Mutating a nanobody against 4a-hydroxytetrahydrobiopterin dehydratase

The target is 4a-hydroxytetrahydrobiopterin dehydratase from Pseudomonadota: METESDIGSLLNFLIIGPTVMVTYFATSASLGTTREKNERGASAMSEEKERKRERVYSEEEILSKLQAELPHWRYENGWIRRKYKTHGWKSTLMVINTVGHLAEAAWHHPDLKASYAWVEVLLVNHAAKGVTDKDFELARKIEEVVQWQPGTAGGALEGTPNADQRFAYLKYDG

The starting nanobody, numbered sequentially along its chain, is: DVQLQASGGGSVQAGGSLRLSCVASQNLFDNAVMGWYRQVPGSQRERVALISGESIVYAGSVEGRFTISRDNAKNSIYLQMNNLKPEDSAVYYCRAMDGGDYWGQGTQVTVSS

This is the structural model for those sequences.
Amino acid sequence: METESDIGSLLNFLIIGPTVMVTYFATSASLGTTREKNERGASAMSEEKERKRERVYSEEEILSKLQAELPHWRYENGWIRRKYKTHGWKSTLMVINTVGHLAEAAWHHPDLKASYAWVEVLLVNHAAKGVTDKDFELARKIEEVVQWQPGTAGGALEGTPNADQRFAYLKYDG
Amino acid sequence: DVQLQASGGGSVQAGGSLRLSCVASQNLFDNAVMGWYRQVPGSQRERVALISGESIVYAGSVEGRFTISRDNAKNSIYLQMNNLKPEDSAVYYCRAMDGGDYWGQGTQVTVSS
């Protein structure tokens, strides 16, 4: 019978002279038991998730993660970076657009450098001023998508006929 | 079983050169980030150089004077130290990180004025 519409955030207005400032307060009242923090509300989970997304990795940690997860990426001048070689301008633009789509969907945007037959993707978290989980998560997705080679997996998709120069797409890493 | 063996330390006059070597077991060499650290008595170990694939990192105090390199056939990394200064005197350690954390025994480098 009764239906409740719950309240999430509170908006507060602070008026100073002719200026109105809108201040958001996300009140999270954790009425926890003695149980583990992993069983607490979505607010506690959101704060932990935020901290992990913004943790800046040391150079040792960056190199270890690249070695383990992204061996074709490298760390240089504060950025993690990956160069994709292509067979020409059309393929270069396809990679740029693919990376652009993934970046927009992730709401995390790399720097891109490109020439006739290559694209370089550069990732850093500008707000955190370092390399964070956001950079690694997007880098993993970019690598997965750009390096996808269905023709080597034994399924129904034959993949690009790379031996024919008219159709060659990427210069895949071996 | 010793997984990392460092060598090449010694005494030189300021301005001199030394080359450190570190040999790792095959499995560790293939899978680890490797590098060099140094320690003076009373201080924490400080990073000198790291190498992983084509990624190289140097401490600012040694950049331009030291060069880290690797030889895959010998499962080794090297630290070429040029234009040595008295403040470079330390025990130098080889380190490998593959999820675990491994340290060599250390080799003394002494640079006299």

All structures and binding changes here are computer predictions, not experimental observations.

Problem: What does M97Q, in the nanobody's CDR3, do?

Solution: Predicted affinity decreases. Met97 packs against the target's Glu60, while the glutamine variant cannot be placed reliably. A polar amide may be a poor substitute for methionine's greasy chain.

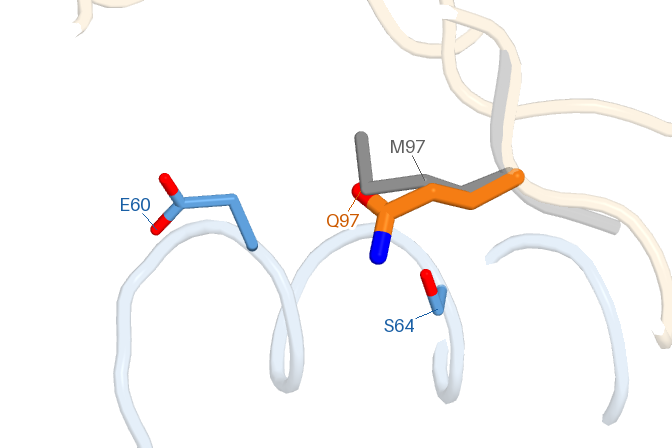
M97Q is overlaid near the target's Glu60 and Ser64, with the old side chain gray, the new one orange and target residues blue. In every panel, a dashed line is a polar contact in that particular model; the text follows the consensus of the predictions, so the two can differ.

Problem: How does the CDR1 mutation A32H fare?

Solution: It is expected to reduce affinity. Ala32 has no lasting contact with the target, yet histidine leaves the binding mode uncertain. The ring might disturb the loop.

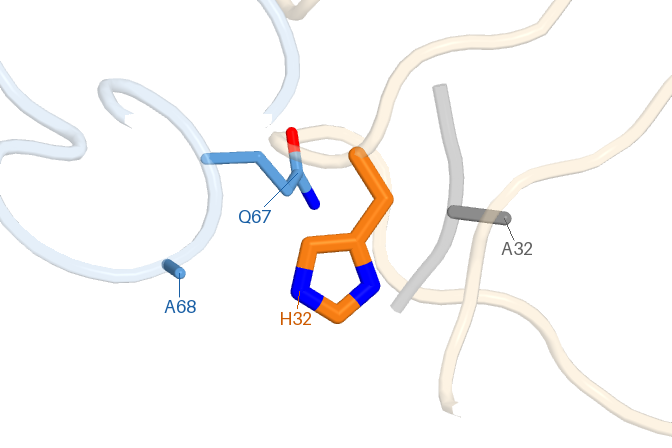
A32H is overlaid near the target's Gln67 and Ala68.

Problem: What happens with L50Y in CDR2?

Solution: The modelled interaction gets weaker. Leu50 rests on Glu60 and Leu63 in a target helix, and no dependable complex emerges with tyrosine. Its rigid ring probably fits this spot poorly.

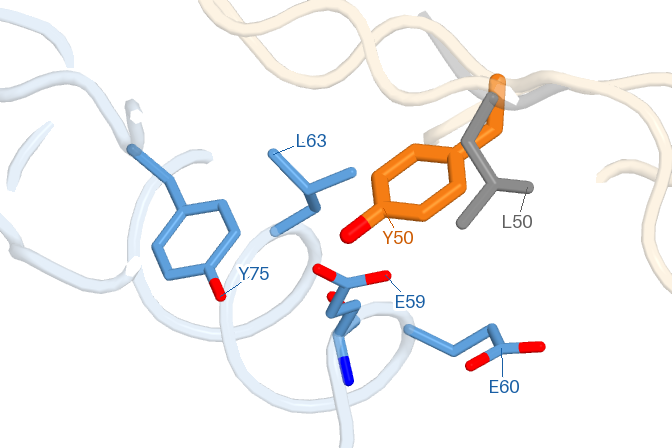
L50Y is overlaid near the target's Glu59, Glu60, Leu63 and Tyr75.

Problem: What about M97H in CDR3?

Solution: This is expected to hurt. Histidine, like glutamine, leaves the nanobody without a clear placement. Both results suggest that packing on the target's Glu60 suits a flexible, nonpolar side chain.

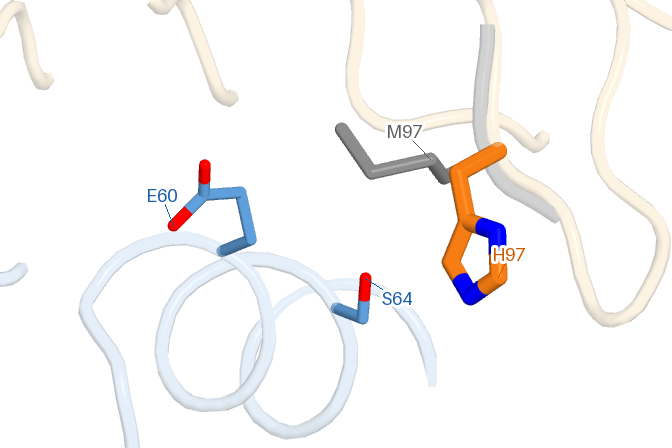
M97H is overlaid near the target's Glu60 and Ser64.

Problem: How does V33I, in CDR1, change things?

Solution: Predicted affinity drops. Val33 lies against the target's Leu63 and Ser64, and isoleucine gives no trustworthy arrangement. There may be no room for even one more carbon.

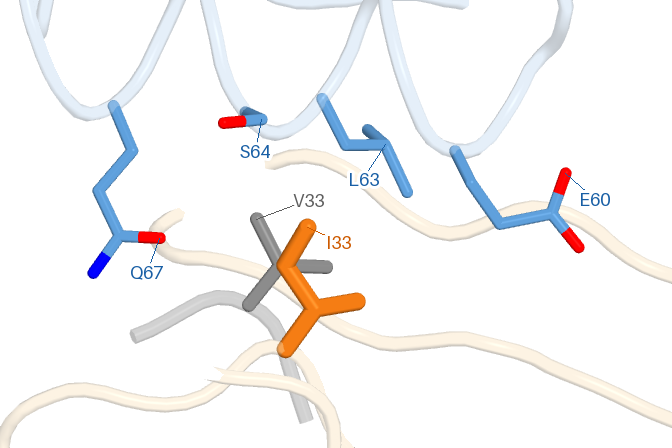
V33I is shown with the target's Glu60, Leu63, Ser64 and Gln67.

Problem: What comes of A32V in CDR1?

Solution: The modelled interaction weakens, and its geometry becomes uncertain. Alanine has no steady target contact to lose, so the cause is unclear, though valine's branching could alter the loop's shape.

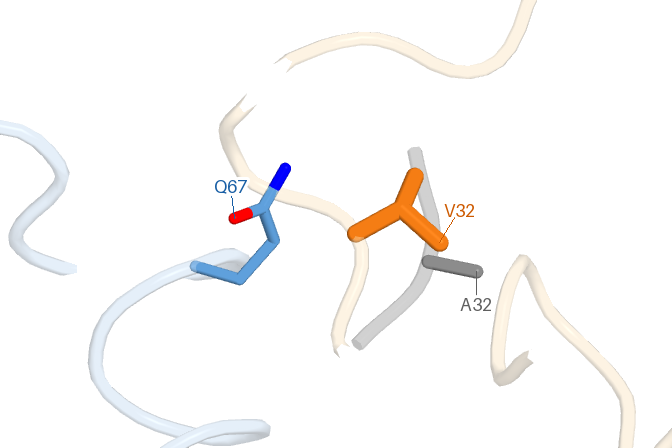
A32V is overlaid near the target's Gln67.

Problem: What is the effect of R95L in CDR3?

Solution: Affinity is expected to fall. Arg95 only grazes the target's Glu60, but the leucine variant has no convincing docked position. Positive charge near that acidic residue may matter even without close contact.

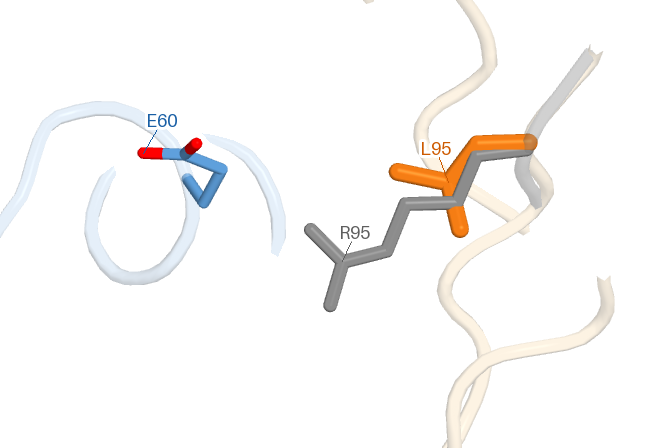
R95L is overlaid near the target's Glu60.

Problem: How does L50I, in CDR2, compare with the parent?

Solution: It is expected to hurt. Leucine's packing on the target's Glu60 and Leu63 gives way to an unresolved binding mode. Isoleucine is the same size but branches nearer the backbone, so shape seems to count.

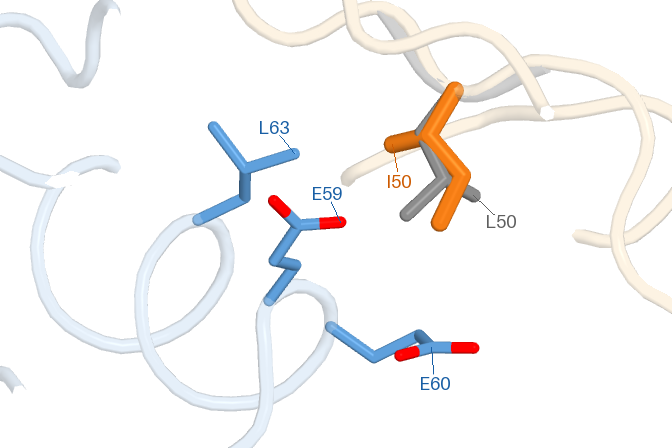
L50I is overlaid near the target's Glu59, Glu60 and Leu63.

Problem: What do D30Y and A32P in CDR1 do together with D98S in CDR3?

Solution: Predicted affinity increases, and this variant becomes the parent. Tyr30 keeps Asp30's backbone hydrogen bond to the target's Gln67, while positions 32 and 98 still lack steady contacts. The nanobody's Ser52 loses its hydrogen bond to Gln67, so contacts do not explain the gain. Removing two negative charges may suit this acidic site, and proline may stiffen the loop, but no single mutation can be credited.

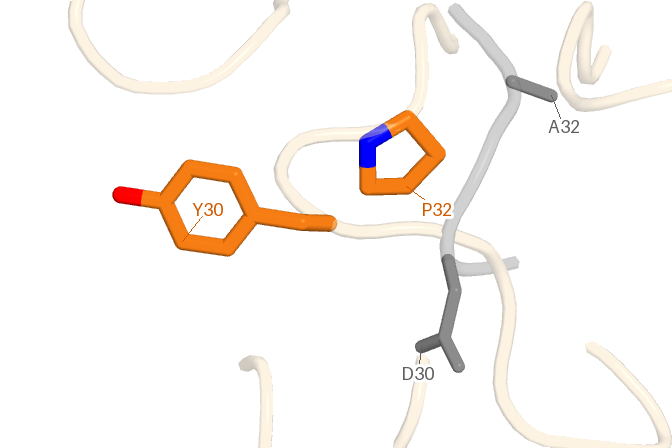
D30Y and A32P are shown, with no target residue close enough to draw.

Problem: What follows from I56D in CDR2?

Solution: The modelled interaction gets much weaker. Ile56 just brushes the target's Tyr75, and with aspartate the complex is poorly defined. Replacing a hydrophobic side chain with a charge may unsettle CDR2.

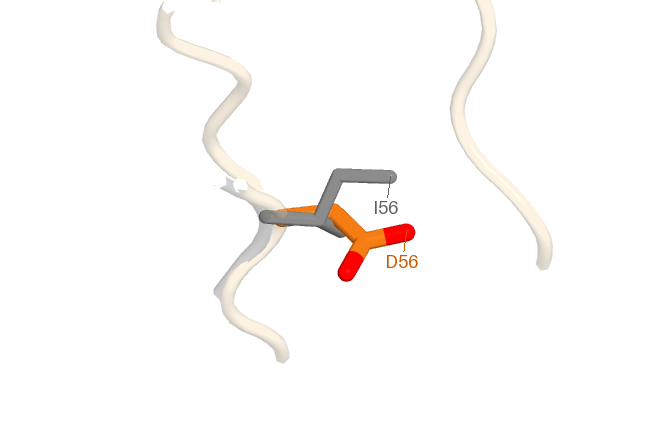
I56D is overlaid, with no target residue close enough to draw.

Problem: How does S52F, in CDR2, turn out?

Solution: Predicted affinity falls sharply. Little Ser52 sits against the target's Leu63, and the phenylalanine variant finds no reliable fit. Leucine normally welcomes an aromatic neighbor, but space here is probably too tight.

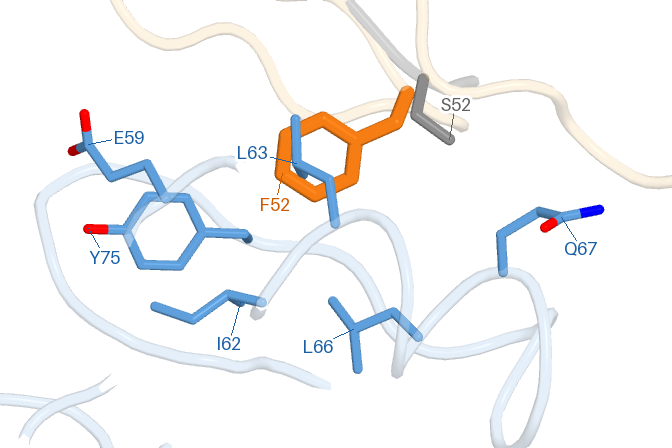
S52F is overlaid near the target's Glu59, Ile62, Leu63, Leu66, Gln67 and Tyr75.

Problem: What happens when Y30R and P32A in CDR1 are combined with S98D in CDR3?

Solution: They are expected to reduce affinity greatly. The parent's backbone hydrogen bond from Tyr30 to the target's Gln67 can no longer be assigned, as the placement is uncertain. Positions 32 and 98, neither a steady contact, revert to their starting residues, so the loss cannot be pinned on arginine alone.

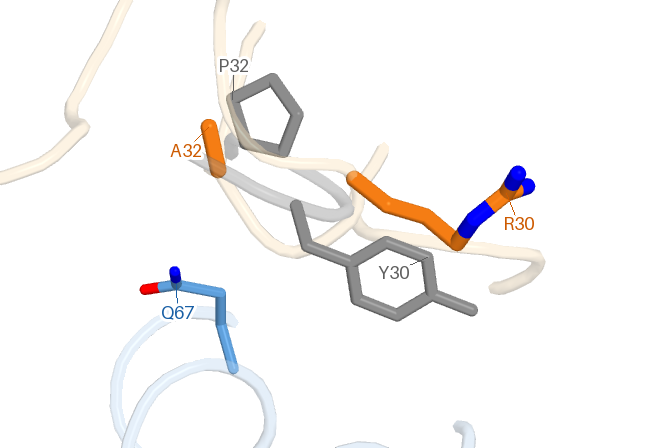
Y30R and P32A are overlaid near the target's Gln67.

Problem: What does I56L do in CDR2?

Solution: It is expected to enhance affinity, and it is carried into the new parent. Leucine, like isoleucine, only skims the target's Tyr75, so contacts offer no explanation. Its branching may suit the local backbone better.

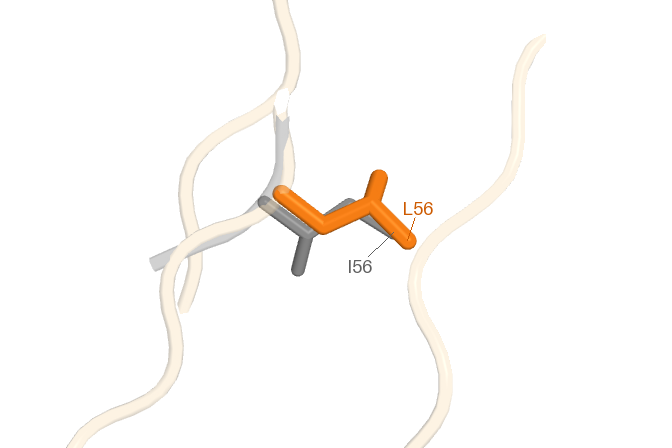
I56L is shown, with no target residue close enough to draw.

Problem: And L56P, at the same position?

Solution: Predicted affinity decreases steeply. Leu56 has little contact with the target's Tyr75 to lose, yet proline leaves no credible complex. It restricts the backbone and removes an amide hydrogen, which could distort CDR2.

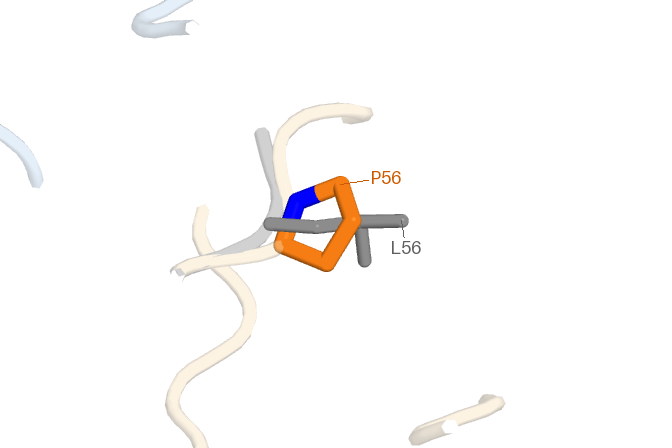
L56P is overlaid, with no target residue close enough to draw.

Problem: How does V57L, in CDR2, fare?

Solution: It is expected to hurt badly. Val57 packs against the target's helical Glu59 and its strand residue Tyr75, whereas the leucine variant cannot be positioned with confidence. The longer side chain may push the surfaces apart.

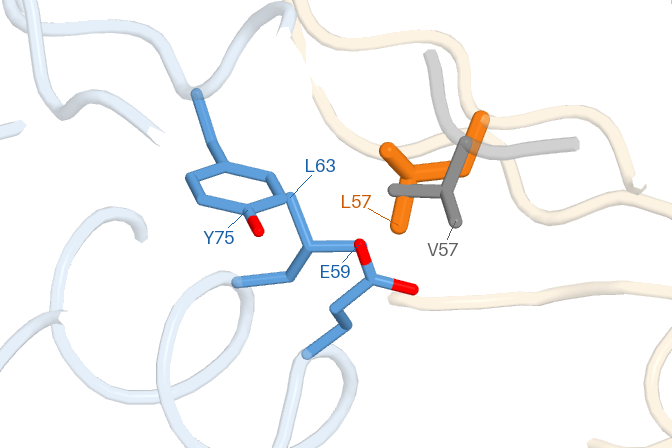
V57L is shown with the target's Glu59, Leu63 and Tyr75.

Problem: What is the result of V33Q in CDR1?

Solution: The modelled interaction weakens greatly. In this parent Val33 leans on the target's Leu63, and glutamine yields no settled arrangement. Together with the isoleucine result, this suggests a spot for something compact and nonpolar.

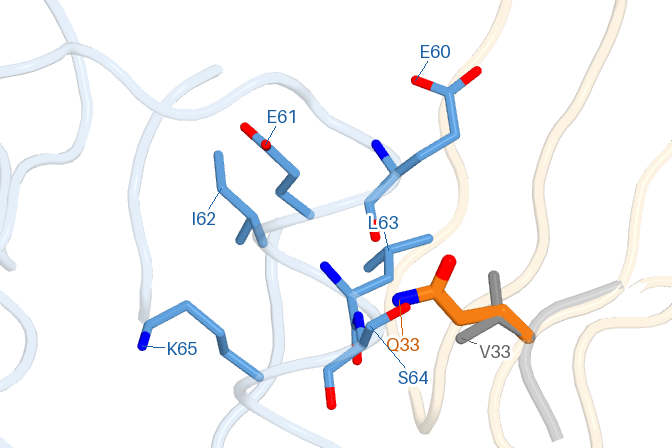
V33Q is overlaid near the target's Glu60 through Lys65.

Problem: What does F29S bring to CDR1?

Solution: Predicted affinity rises, making this variant the parent. Phe29 has no steady target contact, but Ser29 hydrogen bonds to the target's Gln67, and the nanobody's Val33 now packs against that glutamine too. A small polar residue plausibly suits the amide and lets the loop settle closer.

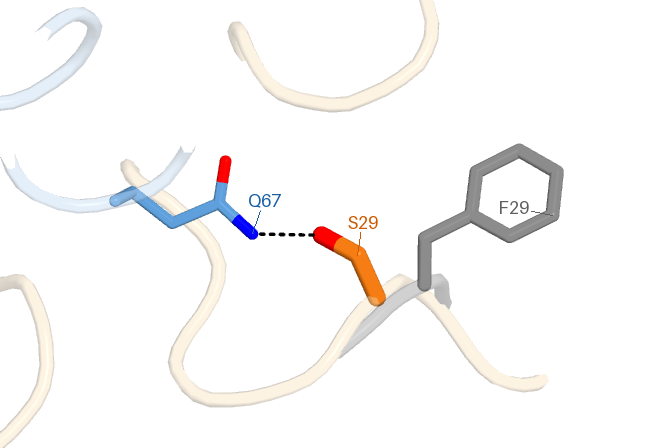
F29S is shown with the target's Gln67.

Problem: What about S98K in CDR3?

Solution: Affinity is expected to decrease, so the parent stays. Ser98 lightly touches the target's Gln67, while lysine makes no steady contact. The nanobody also loses the Ser29 hydrogen bond and Val33 packing with Gln67, plus Leu50's packing on the target's Glu59. The long side chain may shift how it sits.

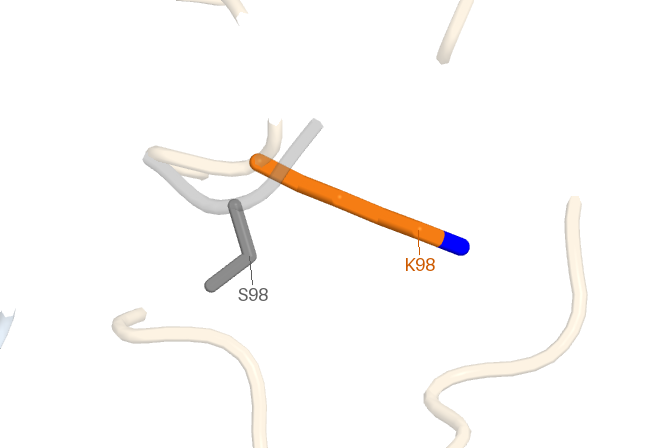
S98K is shown with the parent laid onto the variant's pose and no target residue close enough to draw.

The best design carries F29S, D30Y, A32P, I56L and D98S. Its predicted affinity is far higher than the start's, although the modelled interface is only moderately certain.

Its sequence is: DVQLQASGGGSVQAGGSLRLSCVASQNLSYNPVMGWYRQVPGSQRERVALISGESLVYAGSVEGRFTISRDNAKNSIYLQMNNLKPEDSAVYYCRAMSGGDYWGQGTQVTVSS

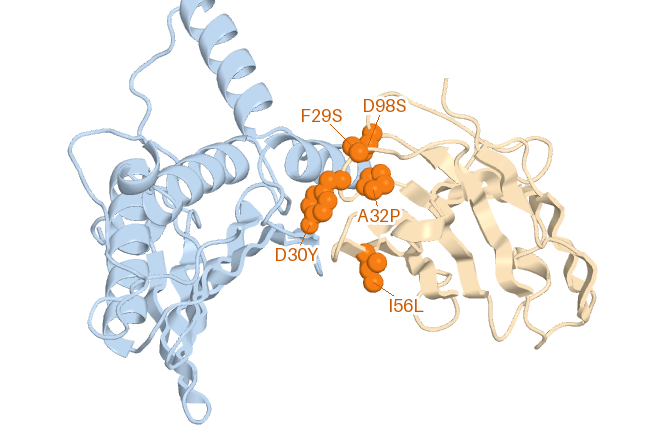
The final complex has the target in pale blue, the nanobody in pale orange and the changed side chains as orange spheres.

The predictions favor a binder that covers the target's helical Glu59, Glu60, Leu63 and Gln67, along with Tyr75 on a strand. The two glutamates take salt bridges from the nanobody's framework Arg47, and Glu60 also takes a hydrogen bond from framework Tyr37. The target's Gln67 suits polar partners, here the binder's Ser29 and the backbone of Tyr30, while the backbone of the target's Tyr75 hydrogen bonds with the binder's Ser55.

For packing, the predictions favor closely fitted binder side chains: compact valines at 33 and 57, leucine at 50, a small serine at 52 and flexible methionine at 97. Leucine is preferred at 56 and arginine at 95, and the combination of Tyr30, Pro32 and Ser98 is worth keeping together.

They argue against extra bulk at binder positions 33, 50, 52 and 57, isoleucine at 50, polar replacements at 33 and 97, histidine or valine at 32, aspartate or proline at 56, and lysine at 98.